The starting design was a 93-residue minibinder set against a thiol:disulfide interchange protein from Burkholderiales.

Target sequence: MKLNALFVRSLVGASLLAGATLLPATSALAQQADQGYVTLPAAQPSDSVGKTEVLEFFSYSCPHCAILEPKVEAWSKTLPDNVVLRRVPVAFNAGMTDLQKLYYTLEAMDRLDLHPKVFEAIHQKRERIFDAKTITAWAAAQGVDKARFEQTFNSFGVQTKANKANELSNTYQIQGTPSLAVGGKFVTSPALANGYDESITKAQELVKMVTNR

Starting binder sequence: QSEAEEDLEKFILQKVKKQELEIDGHKVKVVRKDDGEFRLKFDNVKNKKERKEIIEEVIKILEKISERTGLRFLVDPFYVNQKLFIYVPIVKQ

Predicted structure:
Amino acid sequence: MKLNALFVRSLVGASLLAGATLLPATSALAQQADQGYVTLPAAQPSDSVGKTEVLEFFSYSCPHCAILEPKVEAWSKTLPDNVVLRRVPVAFNAGMTDLQKLYYTLEAMDRLDLHPKVFEAIHQKRERIFDAKTITAWAAAQGVDKARFEQTFNSFGVQTKANKANELSNTYQIQGTPSLAVGGKFVTSPALANGYDESITKAQELVKMVTNR
Amino acid sequence: QSEAEEDLEKFILQKVKKQELEIDGHKVKVVRKDDGEFRLKFDNVKNKKERKEIIEEVIKILEKISERTGLRFLVDPFYVNQKLFIYVPIVKQ
Repeated sequence: MKLNALFVRSLVGASLLAGATLLPATSALAQQADQGYVTLPAAQPSDSVGKTEVLEFFSYSCPHCAILEPKVEAWSKTLPDNVVLRRVPVAFNAGMTDLQKLYYTLEAMDRLDLHPKVFEAIHQKRERIFDAKTITAWAAAQGVDKARFEQTFNSFGVQTKANKANELSNTYQIQGTPSLAVGGKFVTSPALANGYDESITKAQELVKMVTNR
Repeated sequence: QSEAEEDLEKFILQKVKKQELEIDGHKVKVVRKDDGEFRLKFDNVKNKKERKEIIEEVIKILEKISERTGLRFLVDPFYVNQKLFIYVPIVKQ
């Protein structure tokens, strides 16, 4: 039931699996895509001092993100101490800003335990929590203090993080979610790797490549 | 499904079909889902420049619809195998 819109999966051809895994120069982006990832034209610095970042670009409204999220979470627990997962909520248009702010509000309140519950609410329970009022009511129903949630949600700190997420998404040239960016150099995704598990495997290979120099 | 969502579907389809819209040479196919979500499909989208241009133009069209209807839209693009899909959930406000 849940993801019949995933006819995208029925449209995915075998061509996504073509190609060898190589450690390329910046040339031949099409060749890199055949290997399940692309290389950014310019390497990006880590925002996590002394650590390699894996950035997960996601949206709460994205059904493919809902499928990938438990796999990313399980994988993140296996990362070495010098590698950190950081989640980046994206907004492809102004209508998505409140979902970005939801993520950063839960983060600021130390309630990211609710992160998978947001996906469940939207994709399994079909709740339309897409604006400030419905998001706040949902958070309250989860036991979050409503007044504190509203204050945090409307804070300059949360807005600043949402703006920075937009800048980061643009810098990494993100044109779809979910996407996993590794070490500021490489981007993979279920579409590029031809599968959800395959994208996690590819991201792990890229982590090794970036850290094992 | 509410009457408002069905009226919006007809409105979007009329805007697209009446003009036989092509965005940067790519024909638009609109597919309505039962969940108040639309999907736009573009074939033969070969590179990042084309993807960016198509996504930006879709956003402009949705903004014009928002100004006339008061509805908001989310935009979830997904690119695979030279096909660009754009999922457009509707925000009821």

The binder's fourth strand, from Phe73 to Val80, ran along the target. Its Leu74 lay against target Gly95, Met96 and Phe130, its Asp76 hydrogen-bonded to target Ser59 and Ser61, and its Phe78 rested on target His64 and Ala191. Alongside, the binder's second helix met target Asn93 and Gln175, and its fifth strand met target Arg128 and Phe130.

Nothing here was measured: the structures are predictions, and every binding outcome was inferred from them. Each mutant of the binder was compared with the parent sequence, the best design up to that point.

## Mutant 1: positions 73, 74 and 79

Mutating phenylalanine 73 to isoleucine, leucine 74 to alanine and tyrosine 79 to tryptophan made predicted affinity far lower. In the parent, Phe73 had formed a backbone hydrogen bond to target Asn93, while Tyr79 only grazed target Ala191. Alanine is probably too short to replace leucine against target Met96 and Phe130, but the mutant could not be placed reliably, and any of the mutations might have contributed.

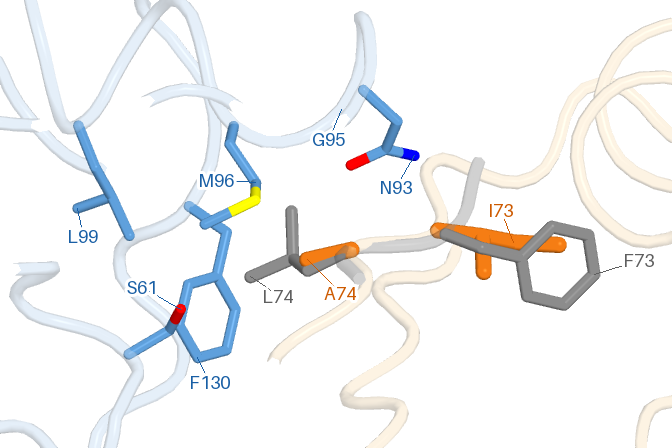
Leucine 74 to alanine and phenylalanine 73 to isoleucine, with old side chains gray, new ones orange, and target residues including Asn93, Met96 and Phe130 blue. Each close-up shows one of several predicted models, with close polar atoms joined by dashes; only those that persist from model to model count as bonds in the text.

## Mutant 2: positions 73 and 78

With phenylalanine 73 to tyrosine and phenylalanine 78 to histidine, the design ranked far lower. The binder shifted, and Tyr73 lacked the backbone bond to target Asn93. His78 left target His64 and Ala191 to lie against Cys62 and Thr177, bonding to the latter's backbone. New polar contacts appeared elsewhere, but binder Lys48 lost its bonds to target Gln173 and Gln175. The new arrangement apparently did not repay what it displaced.

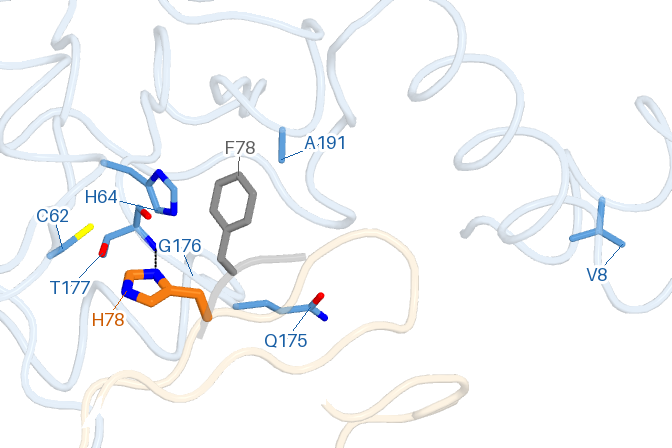
Phenylalanine 78 to histidine, with target Cys62, His64, Thr177 and Ala191.

## Mutant 3: positions 35, 40 and 48

The combination of aspartate 35 to glutamate, leucine 40 to methionine and lysine 48 to glutamate was predicted to bind better, and it became the parent sequence. Glu35 gave up aspartate's salt bridge to target Arg126 and backbone bond to Arg128. Glu48 kept the backbone bond and packing with target Gln175 but lost the bond to Gln173. Position 40 had no lasting target contact before or after. These changes were losses, so the contacts do not explain the gain.

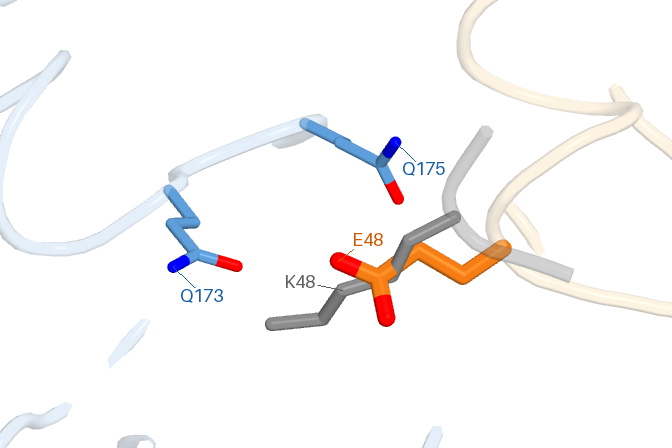
Lysine 48 to glutamate, beside target Gln173 and Gln175.

## Mutant 4: positions 36 and 59

Glycine 36 to isoleucine, paired with isoleucine 59 to phenylalanine, lowered predicted affinity sharply. Gly36, in a binder loop, had made a backbone bond to target Arg128, and Ile59, on the second helix, had leaned on target Asn93. A branched side chain might have strained the loop, or the ring might have crowded the helix, but there was no trustworthy pose to check.

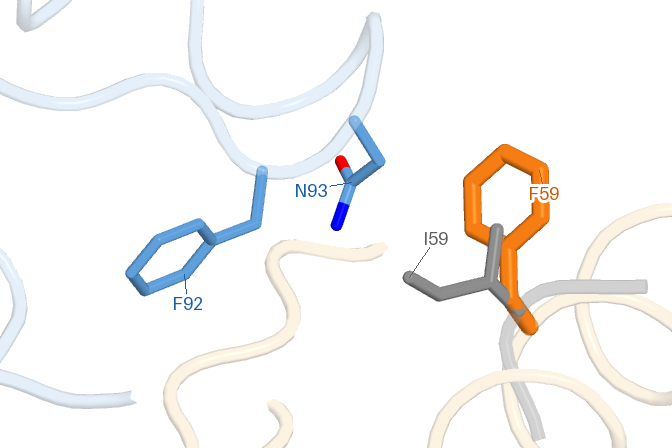
Isoleucine 59 to phenylalanine, near target Phe92 and Asn93.

## Mutant 5: positions 72, 73 and 87

The mutant carrying arginine 72 to tyrosine, phenylalanine 73 to leucine and tyrosine 87 to lysine ranked far lower. Its placement on the target was uncertain. In the parent, Arg72 was peripheral, whereas Tyr87, on the fifth strand, lay against target Pro63 and hydrogen-bonded to His64. A flexible, charged lysine would plausibly replace that ring poorly, though the loss of binder Phe73 could also have been responsible.

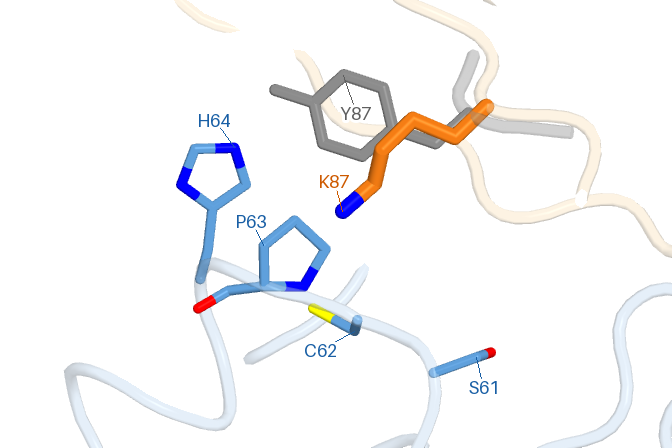
Tyrosine 87 to lysine, laid onto the parent's pose beside target Pro63 and His64.

## Mutant 6: positions 48, 77 and 79

After glutamate 48 to methionine, proline 77 to alanine and tyrosine 79 to histidine, the design was predicted to bind much worse. Met48 lost the backbone bond to target Gln175, and His79 remained marginal. Ala77 made a backbone bond with target Thr177 but lacked proline's packing against Phe92. Proline both offers a nonpolar ring and restricts the backbone, and either property may have been missed.

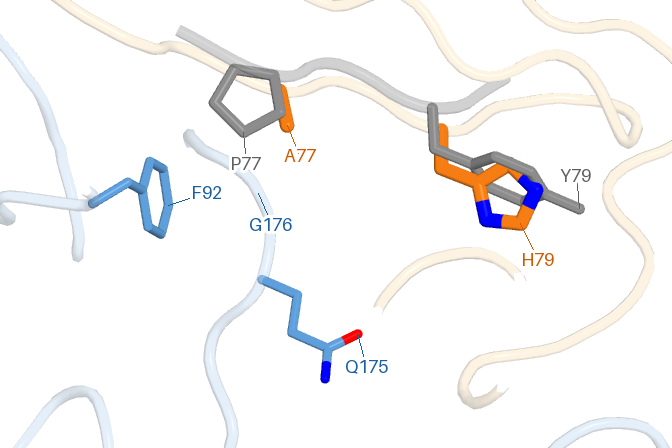
Proline 77 to alanine and tyrosine 79 to histidine, with target Phe92, Gln175 and Gly176.

## Mutant 7: positions 36 and 92

Glycine 36 to leucine and lysine 92 to proline gave higher predicted affinity, and both were carried forward. Leu36 preserved the backbone bond to target Arg128 and added packing against it, while Pro92 dropped lysine's faint contacts. Arginine has a hydrocarbon stretch that suits a leucine neighbour, which may explain the gain, although proline could also have helped by stiffening the binder's tail.

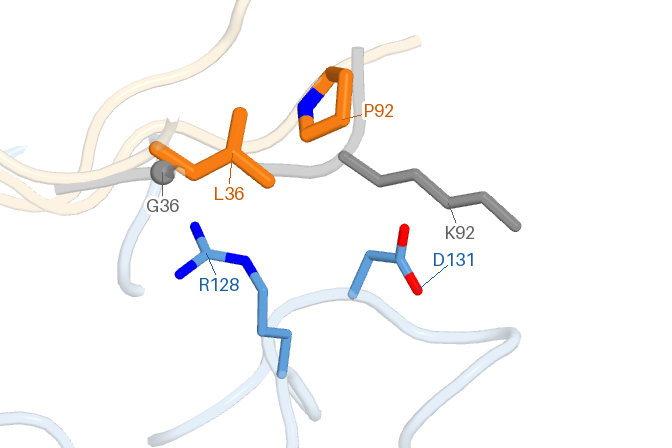
Glycine 36 to leucine and lysine 92 to proline, with target Arg128 and Asp131.

## Mutant 8: positions 36, 51 and 74

Changing leucine 36 to arginine, arginine 51 to tyrosine and leucine 74 to threonine left the design ranked far lower. No dependable pose emerged, but the parent's contacts suggest several causes. Arg36 would put a positive charge beside target Arg128, Tyr51 might not reproduce the hydrogen bond to target Gln175, and Thr74 would offer less nonpolar surface to target Met96 and Phe130.

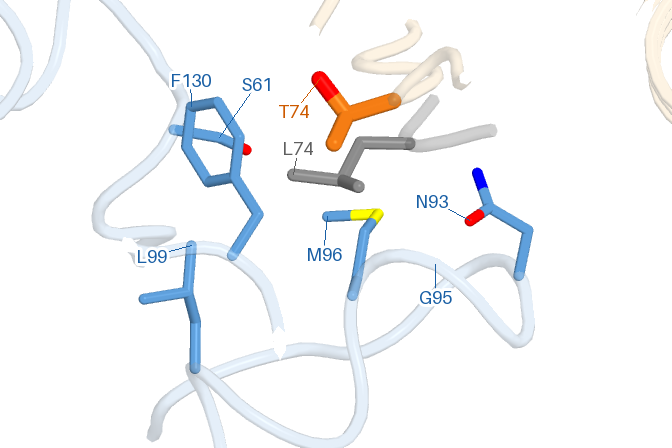
Leucine 74 to threonine, among target Gly95, Met96 and Phe130.

## Mutant 9: positions 48, 78 and 86

With glutamate 48 to alanine, phenylalanine 78 to tyrosine and isoleucine 86 to leucine, the mutant ranked higher and became the parent sequence. Ala48 retained the backbone bond to target Gln175, which evidently needed no long side chain. Tyr78 kept an aromatic ring on target His64 and Ala191, and Leu86 stayed off the interface. Binder Val75 lost its packing on target Phe92, so the contacts offer no clear reason for the improvement.

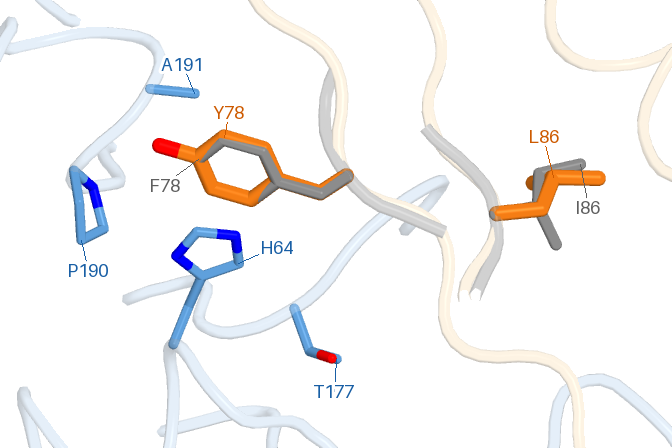
Phenylalanine 78 to tyrosine and isoleucine 86 to leucine, with target His64, Pro190 and Ala191.

## Mutant 10: positions 34, 41 and 76

Aspartate 34 to glutamate, lysine 41 to glutamate and aspartate 76 to asparagine left predicted affinity about the same, so the parent was kept. Asn76 maintained the bonds to target Ser59 and Ser61 and added one to the Cys62 backbone. Glu34 formed a salt bridge with target Arg126, while Glu41 had no stable target partner. Polar contacts must compete with water, which may be why these additions brought no benefit.

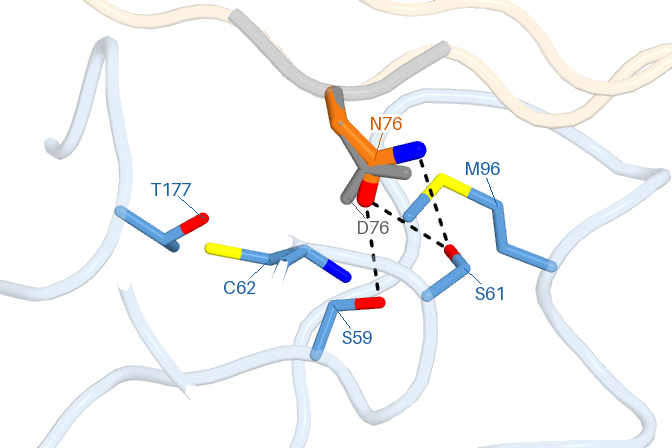
Aspartate 76 to asparagine, beside target Ser59, Ser61 and Cys62.

## Mutant 11: positions 21 and 76

Leucine 21 to isoleucine with aspartate 76 to asparagine ranked about level with the parent and was not retained. Position 21, on the binder's first strand, lay outside the interface. Asn76 again bonded to the target serines and the Cys62 backbone, suggesting that this site needed hydrogen bonding more than a negative charge.

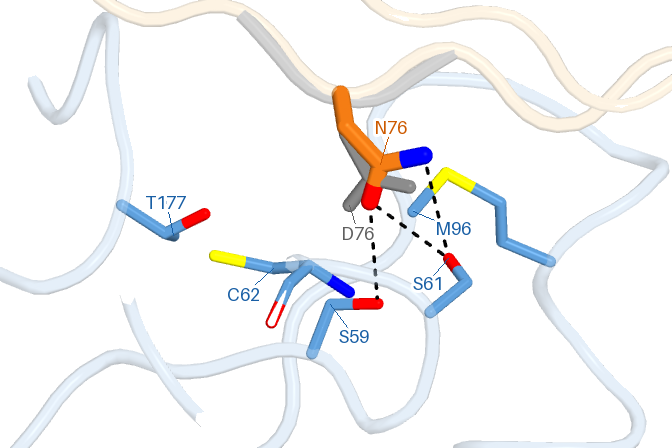
Aspartate 76 to asparagine, with target Ser59, Ser61, Cys62 and Met96.

## Mutant 12: positions 64 and 76

Pairing lysine 64 to arginine with aspartate 76 to asparagine made little difference to predicted affinity, and the parent stood. Neither side chain at binder position 64 engaged the target steadily. Asn76 bonded as in the previous mutant but no longer packed against target Cys62, while binder Pro77 gained contact with target Gly176.

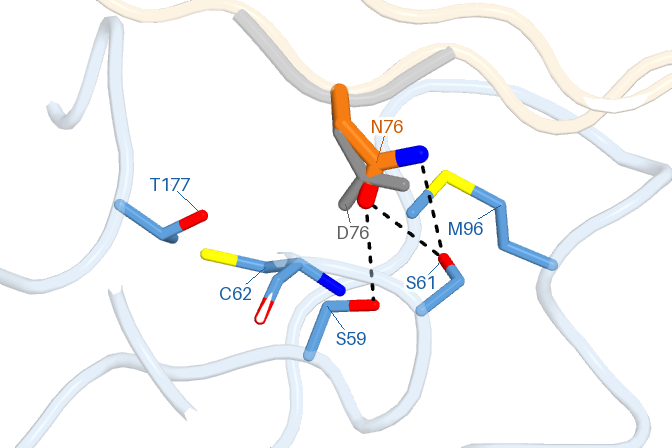
Aspartate 76 to asparagine, near target Ser61, Cys62 and Thr177.

## Mutant 13: positions 46, 74 and 78

The mutant with lysine 46 to asparagine, leucine 74 to glutamine and tyrosine 78 to histidine was predicted to bind far worse. It had no reliable placement. Lys46 had been off the interface, making the other mutations likelier causes. Gln74 would bring a polar amide to target Met96 and Phe130, and His78 a smaller, more polar ring to target His64 and Ala191.

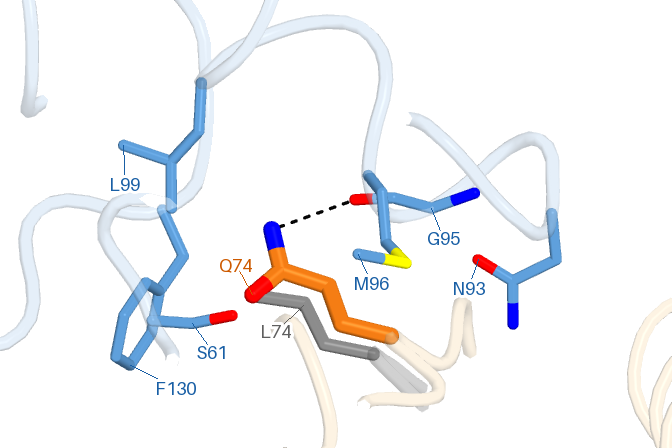
Leucine 74 to glutamine, among target Gly95, Met96, Leu99 and Phe130.

## Mutant 14: positions 59, 72 and 73

Following isoleucine 59 to aspartate, arginine 72 to lysine and phenylalanine 73 to histidine, predicted affinity was far lower. The complex could not be modelled with confidence. Ile59 had rested against target Phe92 and Asn93, where burying a charged aspartate would probably be costly. Phe73 had bonded to the target through its backbone, so its ring may have mattered by holding the binder's strand in position.

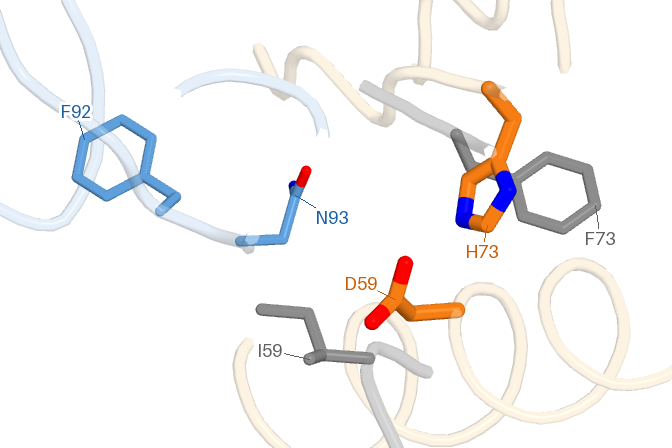
Isoleucine 59 to aspartate and phenylalanine 73 to histidine, beside target Phe92 and Asn93.

## Mutant 15: positions 14 and 76

Glutamine 14 to asparagine and aspartate 76 to asparagine left the ranking essentially unchanged, and neither was kept. Position 14, in the binder's first helix, made no lasting target contact. Asn76 again added its bond to the target Cys62 backbone, while binder Val80 lost its packing against target Ala191.

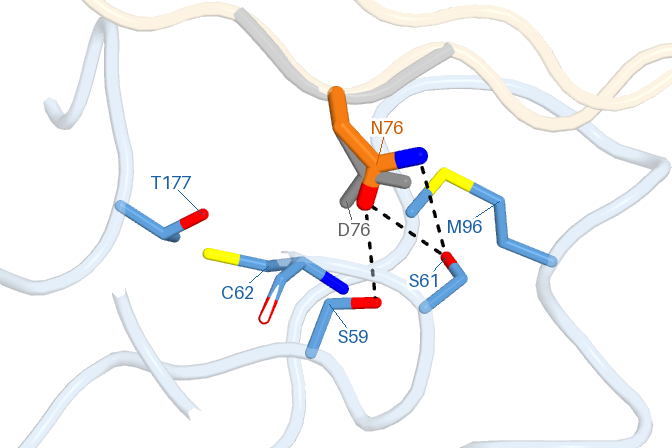
Aspartate 76 to asparagine, shown with target Ser59, Ser61 and Cys62.

## Mutant 16: positions 64, 72 and 82

With lysine 64 to arginine, arginine 72 to methionine and glutamine 82 to glutamate, the design was predicted to bind about as well as the parent, which stayed in place. Met72 settled against target Gly95, which arginine had only brushed, and binder Asp34 gained a salt bridge to target Arg126. Arg64 and Glu82 remained outside the interface. The added contacts may have been too exposed to matter.

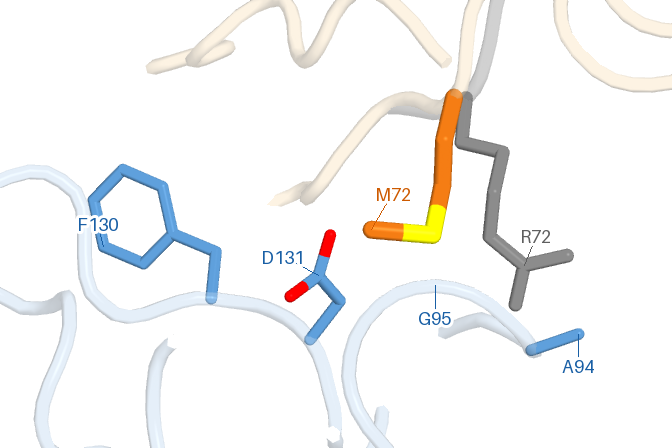
Arginine 72 to methionine, near target Ala94, Gly95, Phe130 and Asp131.

## Mutant 17: positions 6 and 76

Glutamate 6 to lysine plus aspartate 76 to asparagine gave similar predicted affinity and did not replace the parent. The charge reversal fell at a position with no regular target contact. Asn76 repeated its bonds to target Ser59, Ser61 and Cys62, while binder Leu74 lost contact with target Gly95.

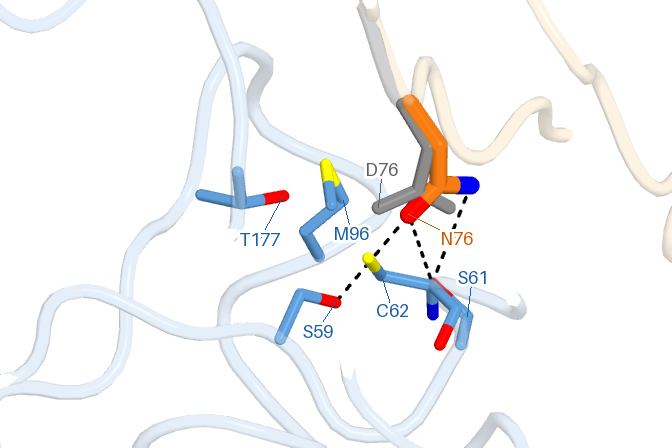
Aspartate 76 to asparagine, among target Ser59, Ser61, Cys62 and Thr177.

## The resulting design and what the target favors

Mutant 9 was the best design overall and ranked far higher than the start. It had accumulated Glu35, Leu36, Met40, Ala48, Tyr78, Leu86 and Pro92.

Final binder sequence: QSEAEEDLEKFILQKVKKQELEIDGHKVKVVRKDELEFRMKFDNVKNAKERKEIIEEVIKILEKISERTGLRFLVDPYYVNQKLFLYVPIVPQ

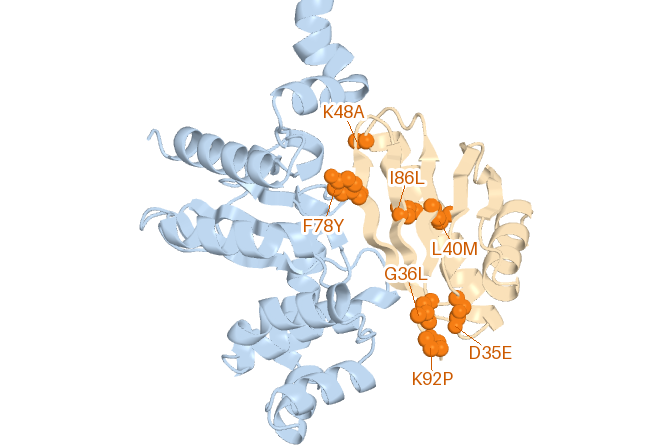
The whole final complex, with the target pale blue, the binder pale orange, and side chains that differ from the start as orange spheres.

The predictions favored an interface built on the binder's fourth strand, although mutations always came in groups, so individual preferences remain inferences. That strand offered nonpolar Leu74 to target Met96 and Phe130, Pro77 to target Phe92, and tyrosine or phenylalanine at 78 to target His64 and Ala191. Its backbone bonded to target Asn93 and Thr177. At binder position 76, aspartate and asparagine served the target serines about equally.

Around this core, the favored design placed hydrophobic Ile59 against target Phe92, and Pro89 and Val91 against target Phe130. Binder Tyr87 covered target Pro63, while Arg51 and the Ala48 backbone held target Gln175. Binder Leu36 lay along target Arg128, and acidic Glu37 paired with target Arg126 and Arg128.

The predictions disfavored every mutant that replaced binder Phe73, Leu74, Ile59 or Pro77, or put histidine at 78. Extra hydrogen bonds and salt bridges did not reliably raise predicted affinity, and the designs that ranked higher all kept these core residues while changing others around them.